Our target is an S-protein homolog from the rosids, a group of flowering plants. The site spans a face of beta strands, the neighbouring loops and a short helix, mixing aromatic and aliphatic side chains with a few charges.

Here is the target: MSPITKTHLLVLAFAIAISPIWCSPSSNSEVFPEFTNWHVYVVNGLNDNQTMSVHCKSKDNDLGIQNLPQGANTTWSFRTNFVHSTLFWCYISKAKAHAALKVFWQDIYLFQKCNWKNCIYTAKDDGVYIKDFPNDCDVFAKKWEDGWR

And here is our starting design, a 92-residue minibinder: MEAEKKLLKELGEYAEKNFSGKSKKFFFSIYDRTKAAYNDPAVRQLYREAYEKEKEDVEEANEDQGQDFKAETPEEFMRRTLRFLQDLVEKN

Predicted structure:
């Protein structure tokens, strides 16, 4: 057995013990859902009973304006494949601020964050976040822009 | 593309020896598609066609929202997918 093999084992054990910096890794990340059946959620995580307006679209589908009270969400499901994915984009507004963002597109790291099934966006007072399922945390996705469109 | 093909081959050989169960199945479901894209012009044409559709979708989203969203080219998507496979190997 080579010296590299022994050193490798010691480094791995040490590295695992000292890596809790960002989002904590999740032990549930080994579940791999189907590539072709997706869900997107947009959640009103704002404080102070703020209502949020959400308007999501793709080229072929206008999902309509949804007015979400605090804690509510809007969600939809669709099929796509690994190479070709449908683009969904959303306009989200709250009092005196808005955010326009892609919420589903051709991106292998997006798919990983969504655990290949569920992309969960949460609007918070300081921005819009996406859940990173492997790391079991919310990651900043889009800042609020002042004003309305 | 020769450097990327060599790396892909090395990653596949490592995964064949060292991955098992669901992890192996997951790796090779992505690997096989990526390998086909690097080695087969007909598969690359499918990736090109998918990109052209996504570019149209992005243009519509930009017009609708006054944004400057981008679509990845097929080459960019292939390279990021190769990096993703490399990350899976380095994690395990």

Every structure and binding outcome here is a computed prediction, and nothing has been measured.

The binder's second helix lies against the target's F32, F82 and W116. Its third crosses the target's K57, K59, L87 and W89, the following loop runs past target L101 and K102, and its fourth meets target D107, I108 and Y109. Each candidate mutates the binder, working from the best design so far.

## Candidate 1: S29R and F84I

Together, S29R and F84I are predicted to render the binder far less potent. F84 lies against the target's I108, Y109, Q112 and W116 and makes a backbone hydrogen bond to Y109. Isoleucine keeps only the packing with I108 and Y109, while R29 picks up W116. Losing the broad ring is the likely cost, though the two mutations aren't separated. We keep the starting design.

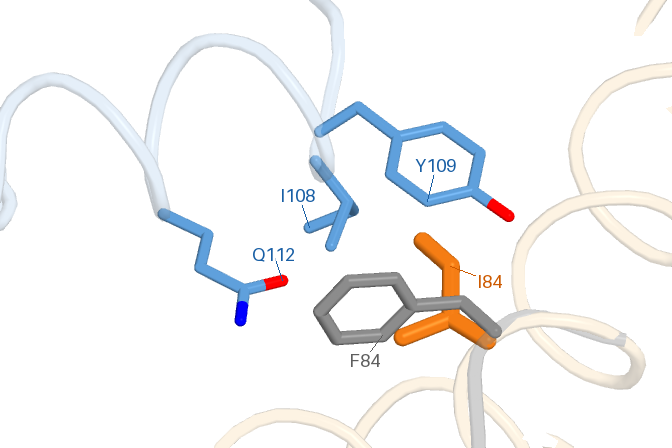
F84I near target I108, Y109 and Q112, with the old binder laid onto the new pose, the old side chain gray, the new one orange and target residues blue. Dashes in these pictures mark polar contacts in a single prediction; a bond that most other predictions lack is treated as absent in the text.

## Candidate 2: R80M

R80M seems favorable to predicted binding. In the fourth helix, arginine forms a salt bridge with the target's D107 and leans on Y109. Methionine gives up the charge but nestles against D107, I108 and Y109, and as the pose shifts, binder I30 reaches I108 too. Covering that hydrophobic residue may help in this setting. We carry R80M forward.

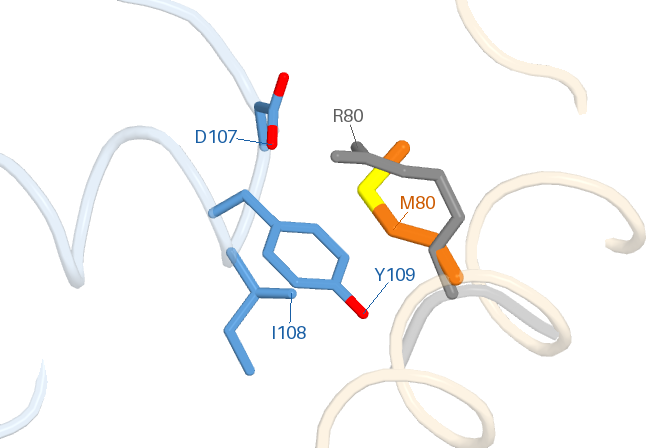
R80M beside target D107, I108 and Y109.

## Candidate 3: S23E and E60L

Modelled binding by the S23E and E60L variant resembles that of the best design so far. Binder position 23 has no lasting contact either way, and at 60, leucine stays on the target's K59 but leaves W89. We keep neither mutation.

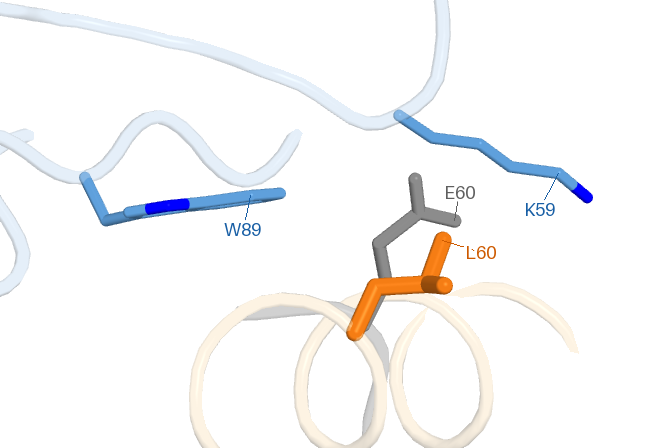
E60L beside target K59 and W89.

## Candidate 4: R33F and E72R

R33F with E72R leaves the binder's predicted potency about where it was. Phenylalanine keeps arginine's contact with the target's F82 and adds V83. In the binder's loop, position 72 goes from grazing target Q106 to hydrogen bonding with its backbone. But the binder loses hydrogen bonds to target R149, perhaps offsetting those gains, and we leave the pair behind.

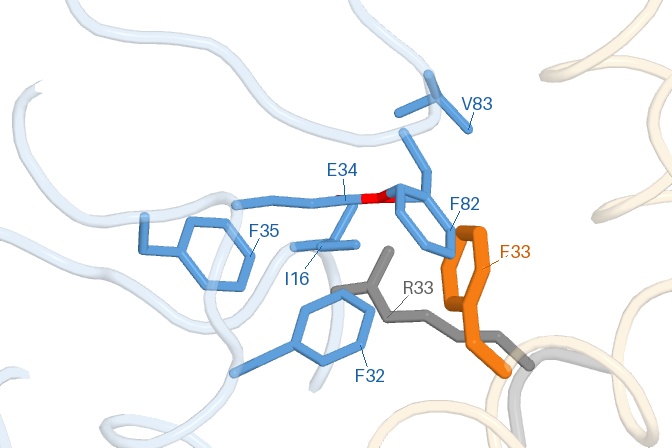
R33F among target F32, F35, F82 and V83.

## Candidate 5: R33S and D64E

Placed in the best design so far, R33S and D64E appear unfavorable to computed binding. Serine still touches the target's F82. Glutamate, one carbon longer than aspartate, preserves the salt bridge to target K57 but loses both the packing and the hydrogen bond with W89. That loss could explain the result, as could the smaller side chain at 33. Neither goes forward.

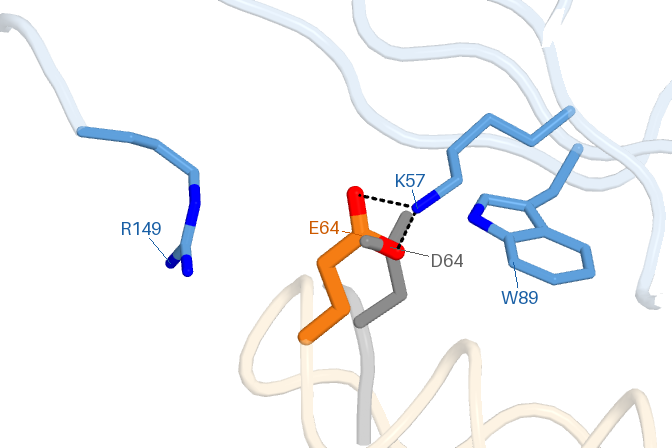
D64E with target K57, W89 and R149.

## Candidate 6: S29R and E56M

With S29R and E56M, expected binding is on a par with the best design so far. R29 settles against the target's F32, which serine only brushed. Methionine drops the salt bridge from 56 to target K59, but binder E60 forms one instead, which may compensate. We adopt neither.

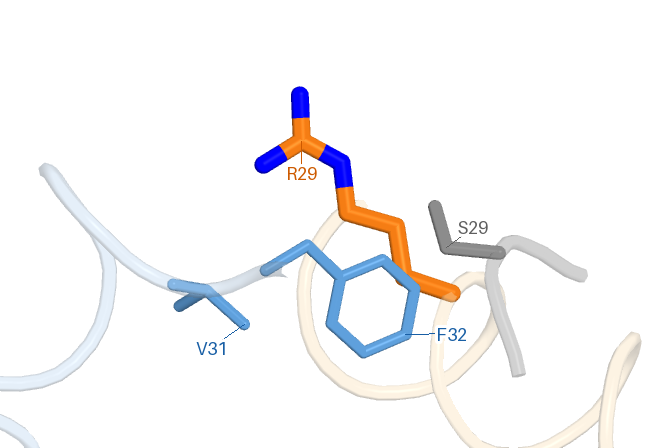
S29R near target V31 and F32.

## Candidate 7: F77V

F77V is predicted to make the binder neither more nor less potent. This fourth-helix ring rests on the target's F82 and Q106, whereas valine hardly reaches Q106. The ring therefore looks dispensable, though we don't take up the valine.

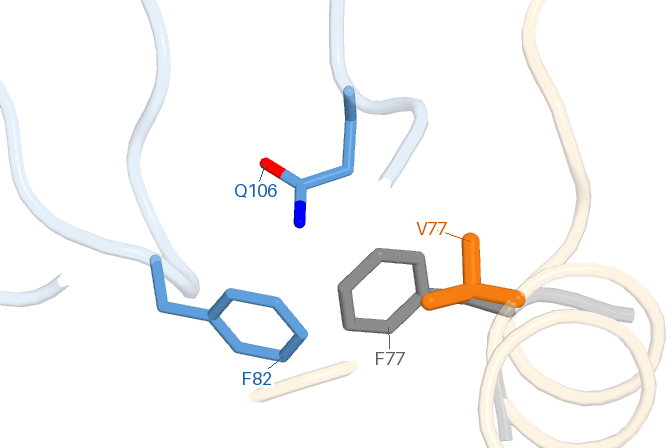
F77V beside target F82 and Q106.

## Candidate 8: F77T and M80K

F77T and M80K together seem to favor modelled binding. Threonine makes no consistent target contact. Lysine restores the salt bridge to the target's D107 while still lying along I108 and Y109. A hydrocarbon stem with a charged tip plausibly suits an acid beside a hydrophobic patch, but the pose also moves, and the credit belongs to the pair. Both go forward.

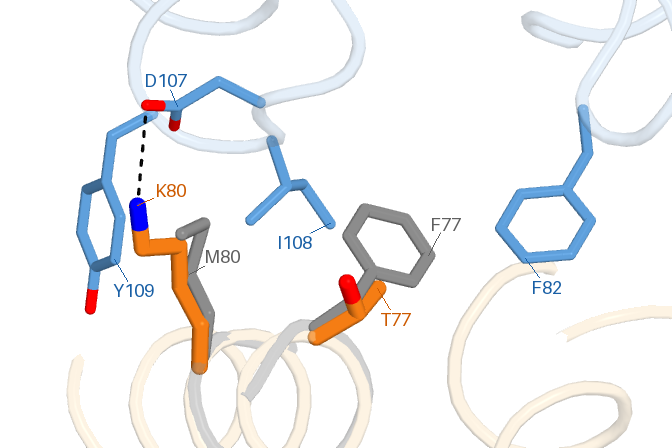
M80K and F77T with target F82, D107, I108 and Y109, the old binder laid onto the new pose.

## Candidate 9: K22E

Predicted binding by the K22E variant is much like that of the best design so far. Neither side chain at this second-helix position holds on to the target, which probably explains why reversing the charge matters little. K22 stays.

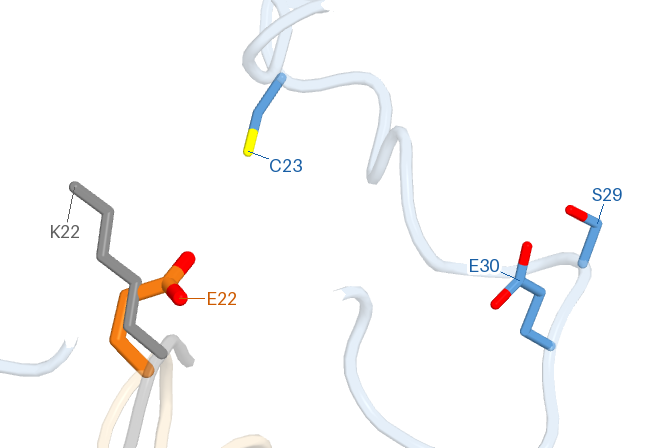
K22E with target C23, S29 and E30.

## Candidate 10: E72Q and K80Y

E72Q and K80Y render the binder less potent in the prediction. Glutamine removes a negative charge near the target's D107, which ought to be welcome. Tyrosine, however, forfeits the salt bridge to D107 and only skims I108 and Y109, making it the likelier cause. We set both aside.

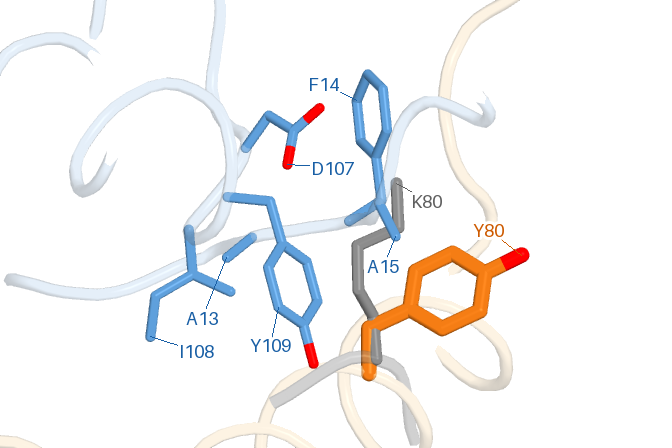
K80Y near target D107, I108 and Y109.

## Candidate 11: D57R and F84A

D57R with F84A looks strongly unfavorable to predicted binding. Arginine still contacts the target's K59 and L87 but loses aspartate's hydrogen bond to the L87 backbone, and binder E56 loses its salt bridge to K59. At 84, little alanine reaches only target I108, abandoning Y109 and Q112. Either mutation could be costly, and we keep neither.

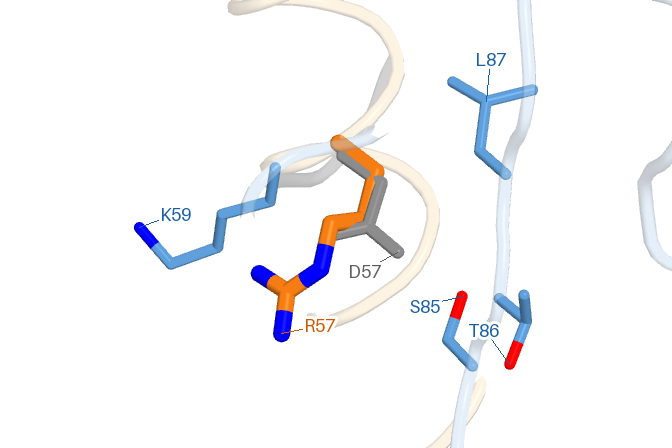
D57R among target K59, S85, T86 and L87.

## Candidate 12: E60A and F69Y

Computed binding by the E60A and F69Y variant surpasses that of the best design so far. Alanine keeps the target's K59 and releases W89, while tyrosine sits on target L101 and K102 just as phenylalanine did. In the shifted pose, binder Q65 gains a hydrogen bond to the backbone of target C90, but other contacts disappear, so there is no clear explanation. We carry both forward.

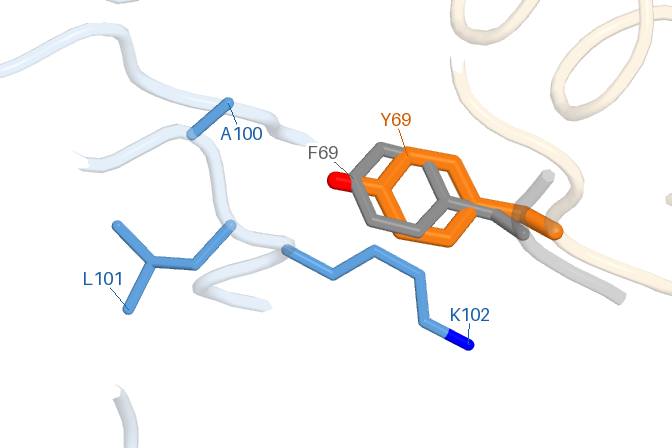
F69Y beside target A100, L101 and K102.

## Candidate 13: D64N

D64N leaves expected potency essentially unchanged. Neutral asparagine loses the salt bridge to the target's K57 but retains the packing and hydrogen bond with W89. Recall that glutamate, in candidate 5, did the reverse, which suggests that W89 is the more important partner. We stay with D64.

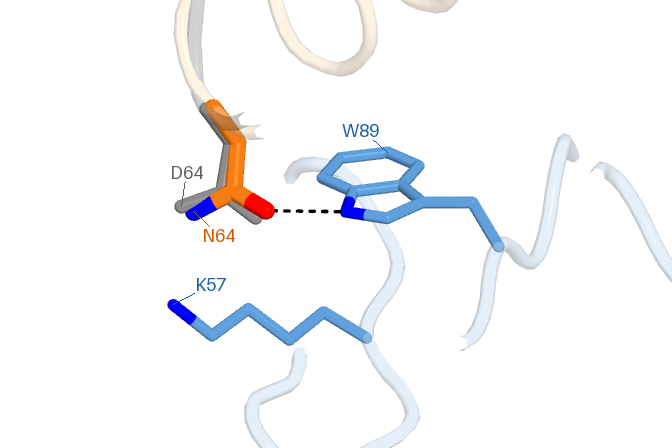
D64N with target K57 and W89, the old binder laid onto the new pose.

## Candidate 14: D64Q and F84M

D64Q and F84M appear highly unfavorable to modelled binding. Glutamine touches the target's K57 and W89, but swaps the K57 salt bridge for a hydrogen bond and loses the one to W89. Methionine reaches target I108, Y109 and Q112 without the backbone hydrogen bond to Y109. A flexible chain may be a poor substitute for a flat ring, though the third helix also loses hydrogen bonds to target S85 and L87. Neither mutation stays.

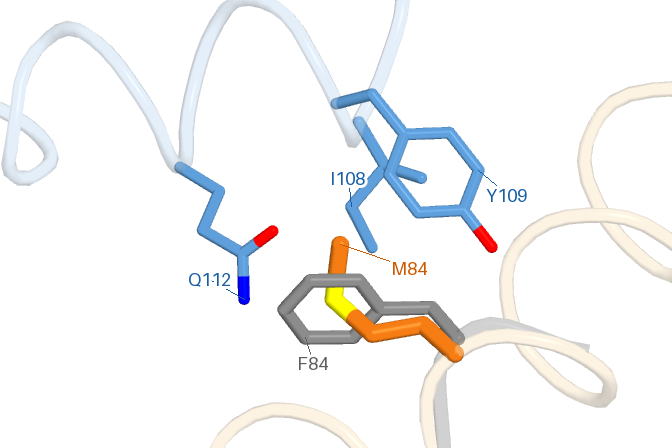
F84M with target I108, Y109 and Q112, the old binder laid onto the new pose.

## Candidate 15: A60V and Q67W

The A60V and Q67W variant is predicted to bind about as well as the best design so far. Valine adds contact with the target's W89, and tryptophan spreads over W89, A100, L101 and K102, where glutamine scarcely engaged. Meanwhile binder Q65 lets go of target C90 and A100, possibly cancelling the extra packing. We pass over both.

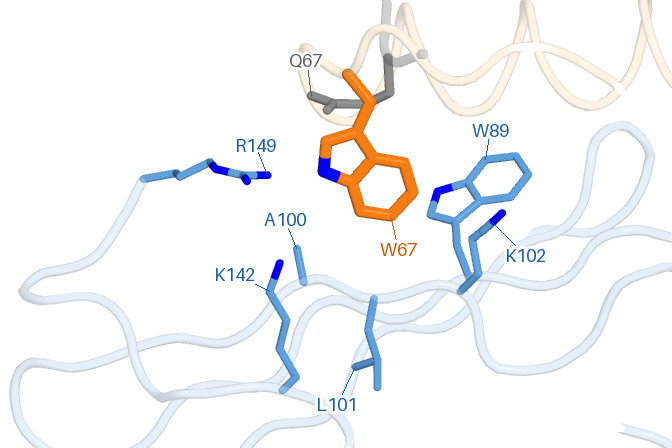
Q67W among target W89, A100, L101 and K102.

## Candidate 16: F26Y and I30V

F26Y and I30V make the binder no more and no less potent, as computed. Tyrosine stays against the target's W116 and adds a hydrogen bond to it, while the shorter valine keeps target I108 but loses W116. This may be an even trade, and we retain F26 and I30.

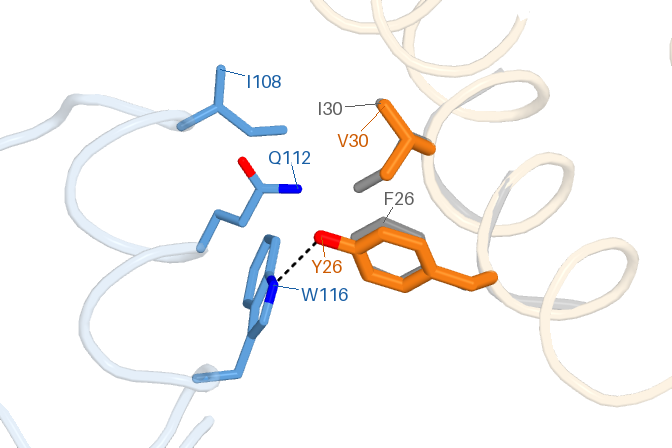
F26Y and I30V with target I108, Q112 and W116, the old binder laid onto the new pose.

## Candidate 17: F26R

F26R seems inconsequential for predicted binding. Arginine lies against the target's W116 as phenylalanine did, perhaps because its flat, charged tip also suits an aromatic surface. F26 stays.

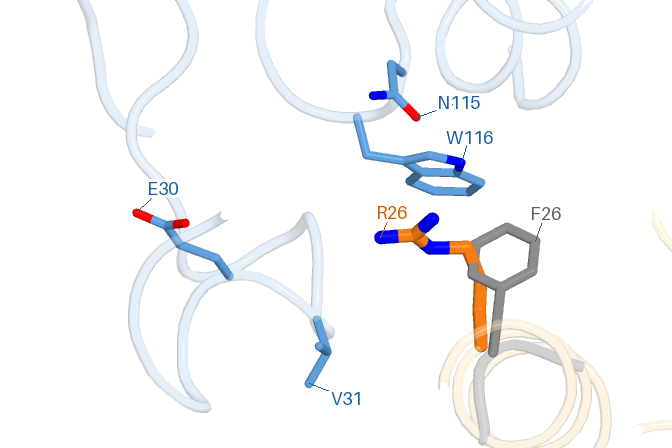
F26R with target V31, N115 and W116, the old binder laid onto the new pose.

## Candidate 18: K80R

Expected binding by the K80R variant resembles that of the best design so far. Arginine keeps the salt bridge to the target's D107 and the contact with Y109, but misses I108. Replacing this same arginine helped in candidate 2, so the preference here apparently depends on the surrounding design. We keep lysine.

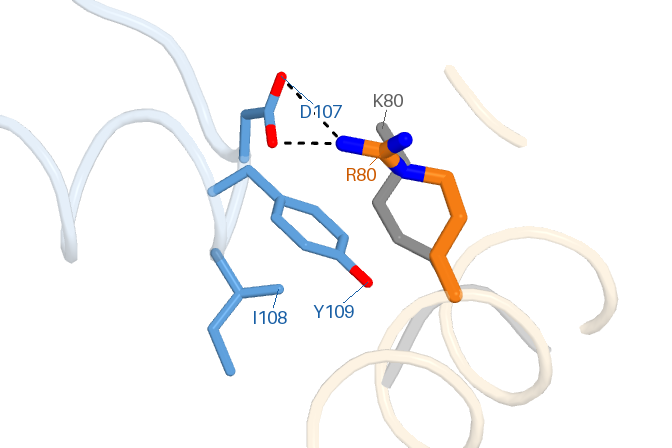
K80R beside target D107, I108 and Y109.

## What this target wants

The best design overall is candidate 12: MEAEKKLLKELGEYAEKNFSGKSKKFFFSIYDRTKAAYNDPAVRQLYREAYEKEKEDVEAANEDQGQDYKAETPEETMRKTLRFLQDLVEKN

It differs from the start by E60A, F69Y, F77T and R80K. Its predicted binding is far better, and its interface is modelled with confidence.

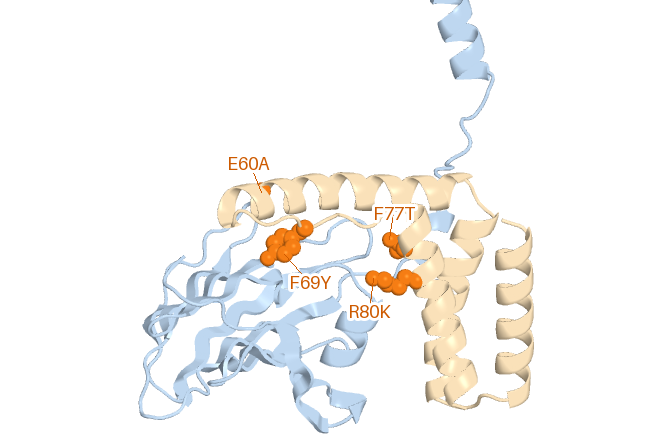
The whole final complex, with the target pale blue, the binder pale orange and side chains that differ from the start as orange spheres.

So what do the predictions favor? On the binder's fourth helix, they favor phenylalanine at 84, against the target's I108, Y109 and Q112. Every candidate replacing it fares far worse, although each carries a second mutation. At 80, they favor a long, flexible side chain across target D107 and Y109, with lysine and arginine comparable in the final setting. Position 77 needs no ring.

Along the third helix, they favor aspartate or asparagine at 64, hydrogen bonded to target W89. The best design also keeps binder D57 bonded to the backbone of target L87, and pairs alanine at 60 with a loop tyrosine at 69 over target L101 and K102. On the second helix, position 26 can meet target W116 with an aromatic ring or arginine.

Judging from the paired mutations, the predictions argue against giving up the ring at 84, putting tyrosine at 80 or arginine at 57, and lengthening the side chain at 64. They show no clear reward for simply adding aromatic bulk at 33 or 67.